Designing a minibinder against a Rhodobacterales AAA family ATPase

The target is an AAA family ATPase from Rhodobacterales.

Target sequence: MATAPVIHIGGWPGVGKMTIGRIVAEKLGGRLIHNHLMLDAARAIYARNTPESVEMRGDVRNAILSHARRLPKEVPIVFTDALADEPAAVPLFQPTLDFAKSRNAQLHLFVLDASVQENQRRLREPGRIGGSKLTDPDVLAAIRSSEELFVPETAIVLDVTDLTAEAAAAVICQHVEQAHG

Starting binder sequence: MMSEQARYYFENRRLREELQRRMEQARAAGDPEALAVAAELYAVLYGHFDDHHYRESVEYVRKELS

In silico complex, binder last:
């Protein structure tokens, strides 16, 4: 029997990655490993944006991946991340590639895009207020004007400007089921 | 007019570019100690977009470079 798929959902901050990723995991009967699991753990110990915090984020990721590798082969695994397209993105993405290979699983790569206006609207949704998430639309505008999003070569870029989270998740699940099945 | 956090984002980006230049210089000079220092500070500035505390990264790096 084939191992269940590994899915990676990238995209701009505030575009809906976590919400969409959660729905995908629910529909597939899998697990969501979102980027804030690592970020929040490190923040509990070290001051933000210090070398120690960076090191701990990597250590936590490795521990999570080690245990996730032991999940039954029938369990799909969904990751989310938001990386700028710079040389540093490659080593940060490599553990996802290695993980899928270690499970002998197909890796499905999606990058969520939206118009700047819709991205800013989503940024202000009530569920994002507080905590560590980006909520400042001026910072988002600066990012959108100054950065390129890391898009792995085989990734499907999905424009979610006019899609609900449920509709976007359904599109992702359809792609995964067609390719996997 | 840009918010205070957006100004810190642009300073973060400027510092990332400066540290990239320092890494290039250290590699060309065969100076692994300088490379390690620049790479460490770059890693503080280069975060996942989901971790967007740009003031903190800028303040940390400015202190280390001062």
């Amino acid at each position: 029997m084939a191992t269940a798929p590994v899915i990676h959902i990238g995209g701009w901050p505030g575009v809906g990655k976590m919400t969409i990723g959660r729905i995908v995991a629910e529909k597939l009967g899998g697990r969501l490993i979102h980027n804030h699991l690592m970020l929040d753990a490190a923040r509990a110990i070290y001051a933000r944006n210090t070398p120690e915090s960076v090191e701990m984020r990597g250590d936590v990721r490795n521990a999570i991946l080690s245990h996730a590798r032991r999940l039954p082969k029938e369990v799909p695994i969904v990751f989310t991340d938001a990386l700028a397209d710079e040389p540093a993105a490659v080593p940060l993405f490599q553990p996802t590639l290695d993980f899928a290979k270690s499970r002998n699983a197909q890796l499905h790569l999606f990058v969520l895009d939206a118009s700047v206006q819709e991205n800013q609207r989503r940024l202000r949704e009530p569920g994002r207020i507080g905590g560590s998430k980006l909520t400042d639309p001026d910072v988002l505008a600066a990012i959108r004007s100054s950065e390129e999003l890391f898009v792995p070569e085989t990734a499907i870029v999905l424009d979610v400007t006019d899609l609900t989270a449920e509709a976007a998740a359904a599109v992702i699940c359809q792609h995964v089921e067609q390719a996997h099945g | 007019m840009m918010s205070e956090q957006a100004r810190y984002y642009f300073e973060n980006r400027r510092l990332r570019e400066e540290l990239q230049r320092r890494m290039e210089q250290a590699r060309a000079a065969g100076d692994p100690e300088a490379l390690a220092v620049a790479a460490e500070l770059y890693a503080v500035l280069y975060g996942h977009f989901d971790d967007h505390h740009y003031r903190e990264s800028v303040e940390y790096v400015r202190k280390e470079l001062s």

All structures and binding effects here are computed, not measured, and may be mistaken.

1. If we swap in His53Tyr, does the binder hold onto the target any differently? Yes, it is predicted to lose hold relative to the template, our best design so far, which for now is the starting sequence. In a binder loop, His53 rests against target Arg48 and hydrogen-bonds to it. Tyrosine instead bonds to the backbone of target Ser132 and Leu134, apparently a poor exchange here.

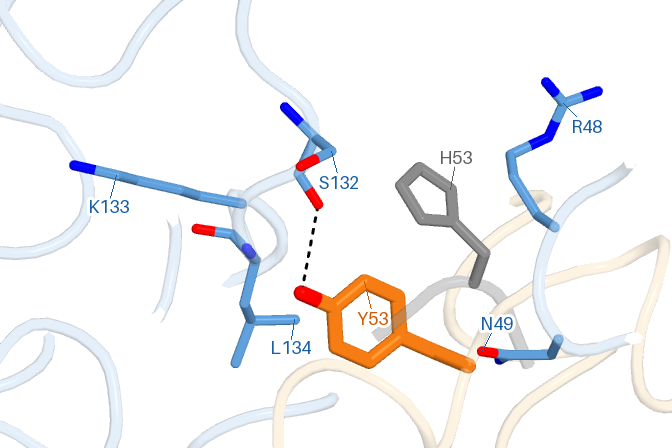
His53Tyr, with the old side chain in gray, the new one in orange, and target Arg48, Asn49, Ser132, Lys133 and Leu134 in blue. The close-ups each come from a single predicted structure, whose polar contacts are dashed; the description keeps to bonds found in a majority of the models.

2. True or false: Gln20Ile with His53Tyr would boost affinity? False; predicted affinity falls sharply. Gln20, in the binder's first helix, only grazes target Glu86, whereas His53 engages target Arg48. Neither replacement finds a lasting contact, and the binder shifts on the target. The template stays.

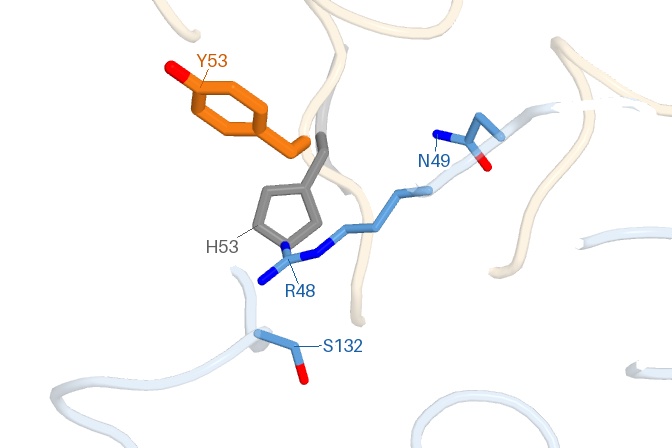
His53Tyr with target Arg48, Asn49 and Ser132.

3. Is the Glu17Lys mutant a stronger or weaker binder than the template? Stronger, by prediction, and it becomes the new template. The first-helix glutamate has no stable contact, while lysine just reaches target Glu86. A positive charge probably suits this acidic neighborhood better than a negative one, even though binder Arg13 loses its salt bridge to target Glu147.

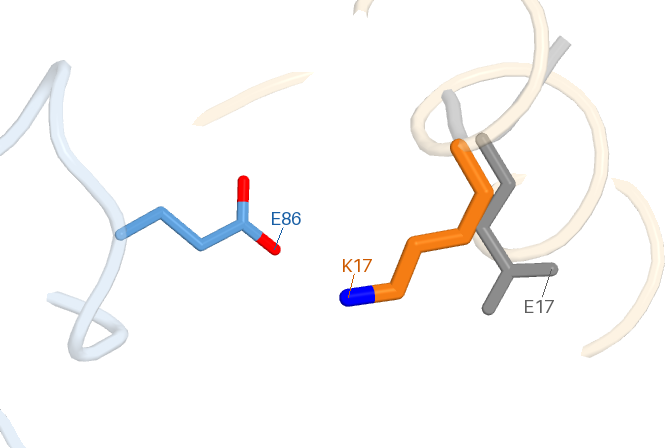
Glu17Lys with target Glu86.

4. Would His53Tyr strengthen the grip of this new template? No, modelled binding stays roughly where it was, and the substitution is not kept. The hydrogen bond to target Arg48 disappears, but tyrosine still lies against that residue and also meets target Arg43 and Ser132, which may compensate.

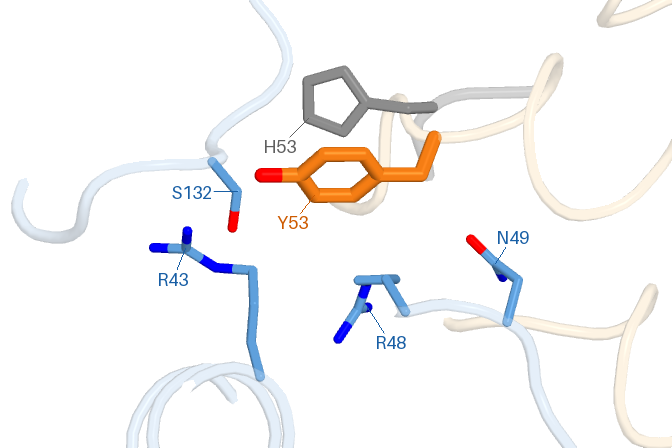
His53Tyr with target Arg43, Arg48, Asn49 and Ser132.

5. If we introduce Val44Glu and Phe49Ile, does the binder hold on any differently? Yes, its predicted hold weakens, so neither is retained. Both sit in the second helix. Valine fits against target Asn49, Thr50 and Pro51, while glutamate offers only a backbone hydrogen bond to Asn49. Isoleucine preserves much of phenylalanine's contact with a largely nonpolar target patch, including Trp12, Pro13 and Ile143. Lost packing at binder position 44 is a plausible cost, but we cannot separate the two substitutions.

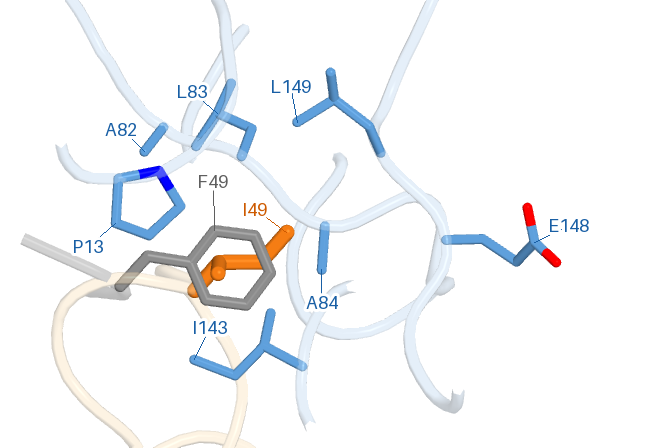
Phe49Ile with target Pro13, Ala82, Leu83, Ala84, Ile143 and Leu149.

6. True or false: Glu56Gly would raise affinity? False; computed affinity stays level, and the template is unchanged. Glu56, in the binder's third helix, only brushes target Arg48 and Asn49. Glycine gives up those contacts, which seem to contribute little.

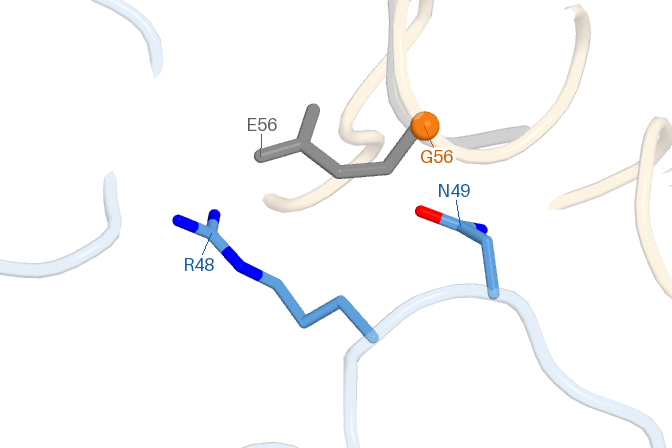
Glu56Gly with target Arg48 and Asn49.

7. Is the mutant carrying Tyr46Arg and Asp51Gln stronger or weaker than the template? Far weaker in the prediction, and it is set aside. From the binder's second helix, Tyr46 hydrogen-bonds to the backbone of target Ala84 and nestles against Ala84, Glu86, Ala88 and Leu92. Arginine keeps only the Glu86 contact. In the binder's loop, Asp51 touches target Leu39 and forms a salt bridge with Arg48, whereas neutral glutamine merely skims target residues 132 to 134. Losing the aromatic fit, the charge pair or both could explain the drop.

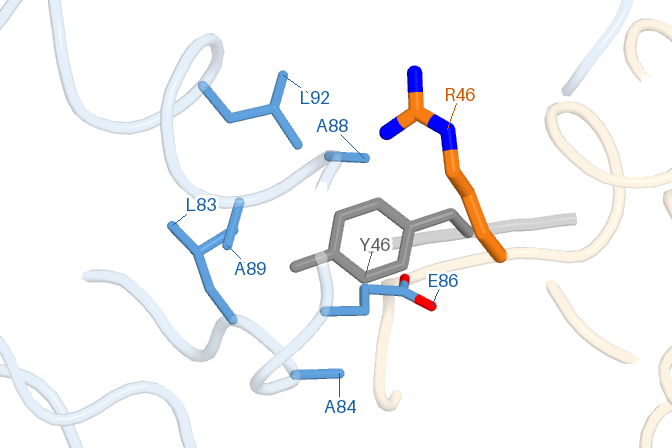
Tyr46Arg with target Leu83, Ala84, Glu86, Ala88, Ala89 and Leu92.

8. Would Tyr9Asp with Glu56Trp tighten the grip? No, the modelled grip is much weaker, and the template stands. Tyr9, in the binder's first helix, covers target Ala142, Ile143, Ser146 and Glu147 and hydrogen-bonds to the last. Aspartate surrenders all this and puts a negative charge beside that glutamate. Binder Trp56 remains as peripheral as the residue it replaces, so position 9 is the likelier cause, though it is not isolated here.

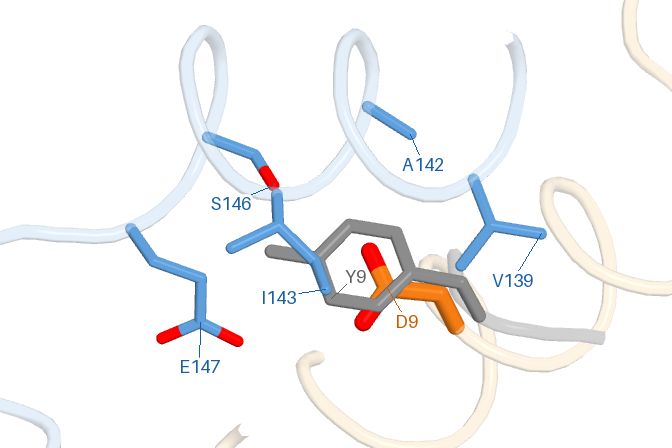
Tyr9Asp with target Val139, Ala142, Ile143, Ser146 and Glu147.

9. If we swap in Phe49Leu and Asp50Arg, does the hold change? Yes, the binder is predicted to hold on better, and both second-helix substitutions join Glu17Lys in the template. Leucine keeps phenylalanine's contacts with target Pro13, Ala82, Ala84 and Ile143 but drops Trp12, Leu83 and Glu147. Where aspartate pairs with the target's Lys17, arginine forms a salt bridge with target Asp81 and leans on Asn35, despite the like charge of target Arg61 nearby. Binder His48 also gains a hydrogen bond to target Glu147. This rearranged polar network may account for the gain, but the credit belongs to the pair.

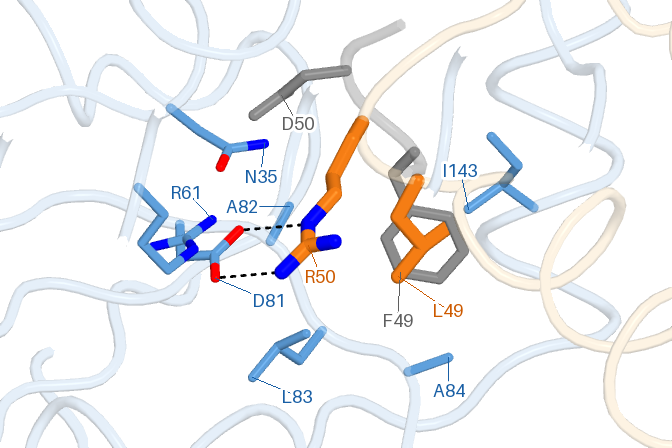
Phe49Leu and Asp50Arg with target Asn35, Arg61, Asp81, Ala82, Leu83, Ala84 and Ile143.

10. True or false: His53Tyr would boost affinity in this setting? False; expected affinity drops steeply, so histidine stays. It now hydrogen-bonds to target Arg48 and also has a backbone hydrogen bond with target Asn49. Tyrosine leaves both for target Leu134 and Val139, and this nonpolar contact seems unable to make up the difference.

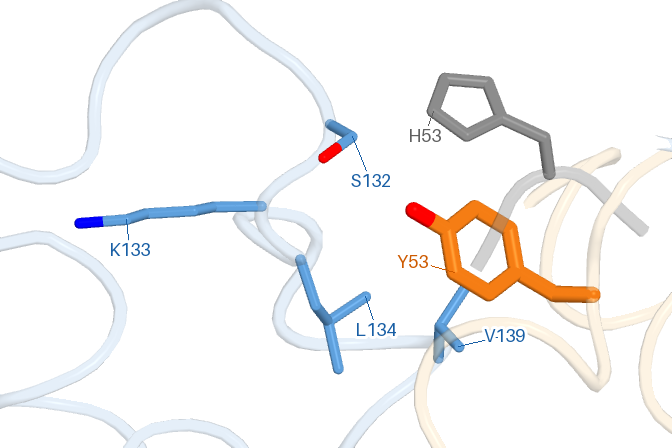
His53Tyr, with the old binder laid onto the new pose, beside target Ser132, Lys133, Leu134 and Val139.

11. Is the mutant with Arg50Asp and His53Tyr a stronger or weaker binder? Weaker, as modelled, and it is not adopted. Binder position 50 trades its salt bridge to target Asp81 for the earlier one to target Lys17. Tyrosine touches target Arg48 but lacks histidine's hydrogen bonds. The loss is smaller than with His53Tyr alone, which cautions us against treating binder Arg50 as essential.

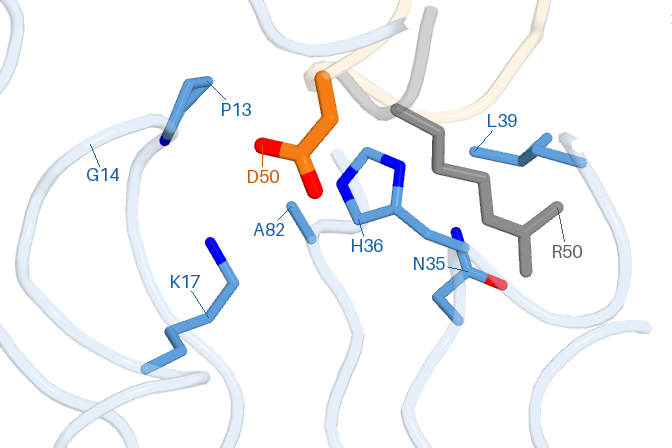
Arg50Asp with target Pro13, Lys17, Asn35, His36 and Leu39.

12. Would Phe10Leu with Pro32Thr strengthen the grip? No, predicted binding is about the same, and neither is carried forward. In the first helix, phenylalanine sits against target Ala142, which the smaller leucine hardly reaches. Binder position 32, in the second helix, makes no consistent contact either way. Both substitutions appear tolerable together.

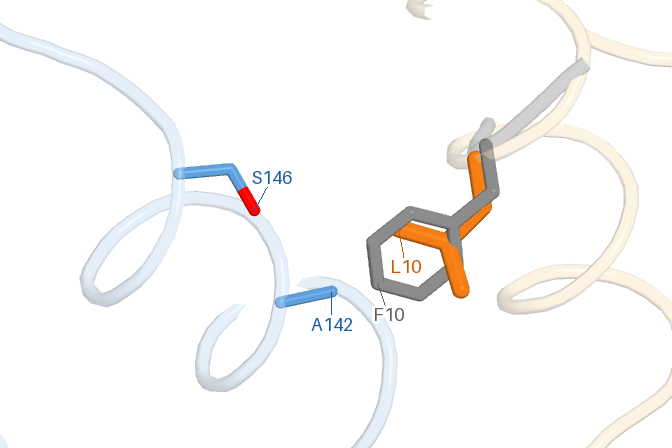
Phe10Leu with target Ala142 and Ser146.

13. If we pair Phe10Leu with His53Tyr, does the binder hold on any differently? Yes, its computed hold is far poorer, and we keep the template. Leucine maintains the contact with target Ala142, and tyrosine hydrogen-bonds to target Arg43 as well as Arg48, though the backbone bond with Asn49 goes. Elsewhere, binder Tyr46 loses its hydrogen bond to target Ala84. The contacts at the substituted positions do not readily explain so large a loss.

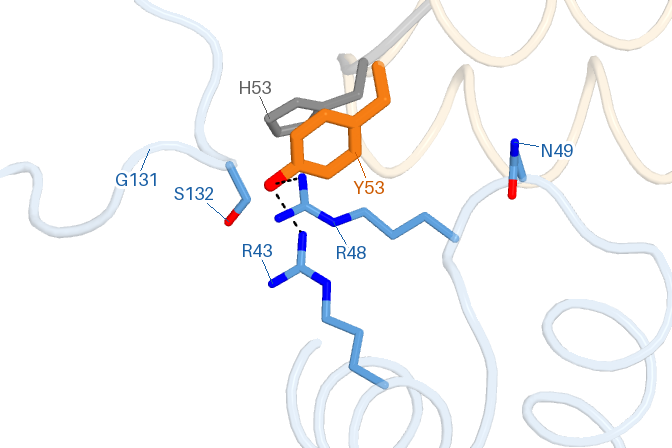
His53Tyr with target Arg43, Arg48, Asn49, Gly131 and Ser132.

14. True or false: Leu45Ala with His53Tyr would increase affinity? False; predicted affinity is much lower, and the mutant is dropped. Neither leucine nor alanine at this second-helix position has a settled target contact. Tyrosine keeps the backbone bond with target Asn49 but leaves Arg48 for Ser132, while binder Tyr46 loses packing against target Leu83 and Ala84. Since His53Tyr alone is already very costly in this template, we cannot judge alanine's share.

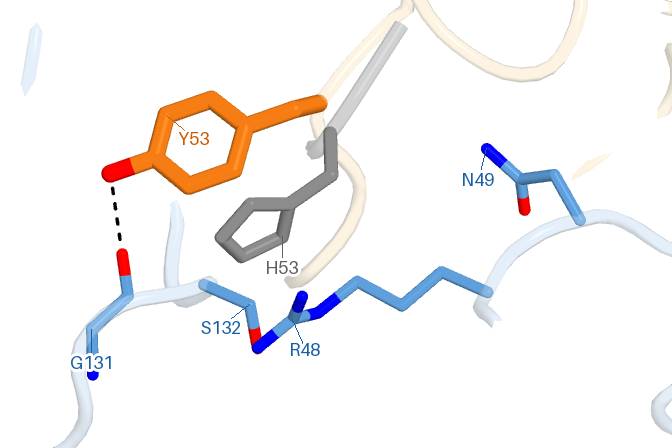
His53Tyr with target Arg48, Asn49, Gly131 and Ser132.

15. Is the Tyr9Gln mutant stronger or weaker than the template? Weaker, according to the prediction, so tyrosine remains. Glutamine still hydrogen-bonds to target Glu147 and touches Ala142 and Ile143, but no longer lies against Ser146 and Glu147. This suggests that the broad ring matters at this first-helix position, beyond the hydrogen bond it supplies.

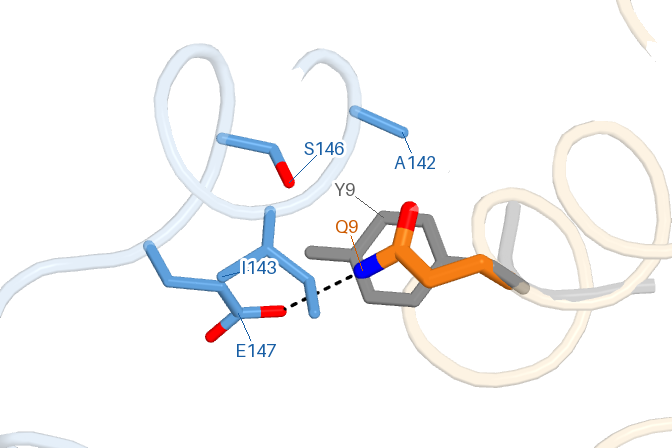
Tyr9Gln with target Ala142, Ile143, Ser146 and Glu147.

The best design overall carries Glu17Lys, Phe49Leu and Asp50Arg. It is predicted to bind far better than the starting binder, and its interface is modelled with confidence.

Final binder sequence: MMSEQARYYFENRRLRKELQRRMEQARAAGDPEALAVAAELYAVLYGHLRDHHYRESVEYVRKELS

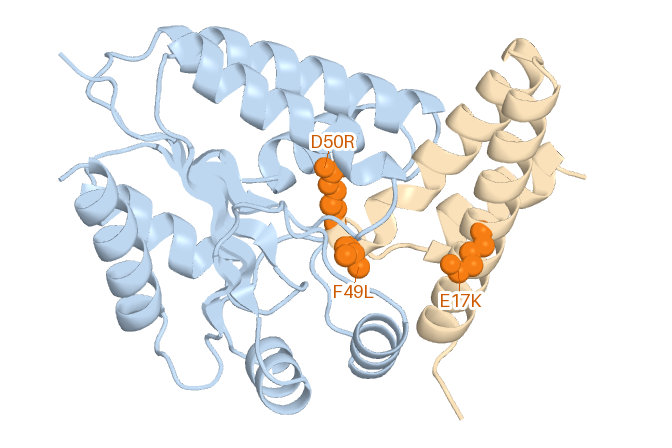
The whole final complex, with the target in pale blue, the binder in pale orange, and the Glu17Lys, Phe49Leu and Asp50Arg side chains as orange spheres.

What, then, does this target want from a binder? The predictions favor tyrosines at binder positions 9 and 46, each combining broad packing with a hydrogen bond, to target Glu147 and the Ala84 backbone respectively. The evidence is more direct for position 9. They also favor positive charge near target Glu86 and Glu147, where binder Arg16 forms salt bridges and binder Lys17 sits at the edge.

The favored design sets nonpolar Val44 against target residues 49 to 51, and Leu49 against the target patch around Pro13 and Ile143. That leucine is favored as a pair with binder Arg50, which reaches target Asp81. In the binder's loop, Asp51 and His53 both engage target Arg48, through a salt bridge and a hydrogen bond.

The predictions argue against trading either tyrosine's ring for a charged side chain, or that of Tyr9 for glutamine, although the charged replacements appear only in double mutants. They also discourage tyrosine at binder position 53, which is neutral at best and often accompanies a large loss. Peripheral binder positions such as 32 and 56 appear more forgiving, but show no predicted gain from the substitutions tried.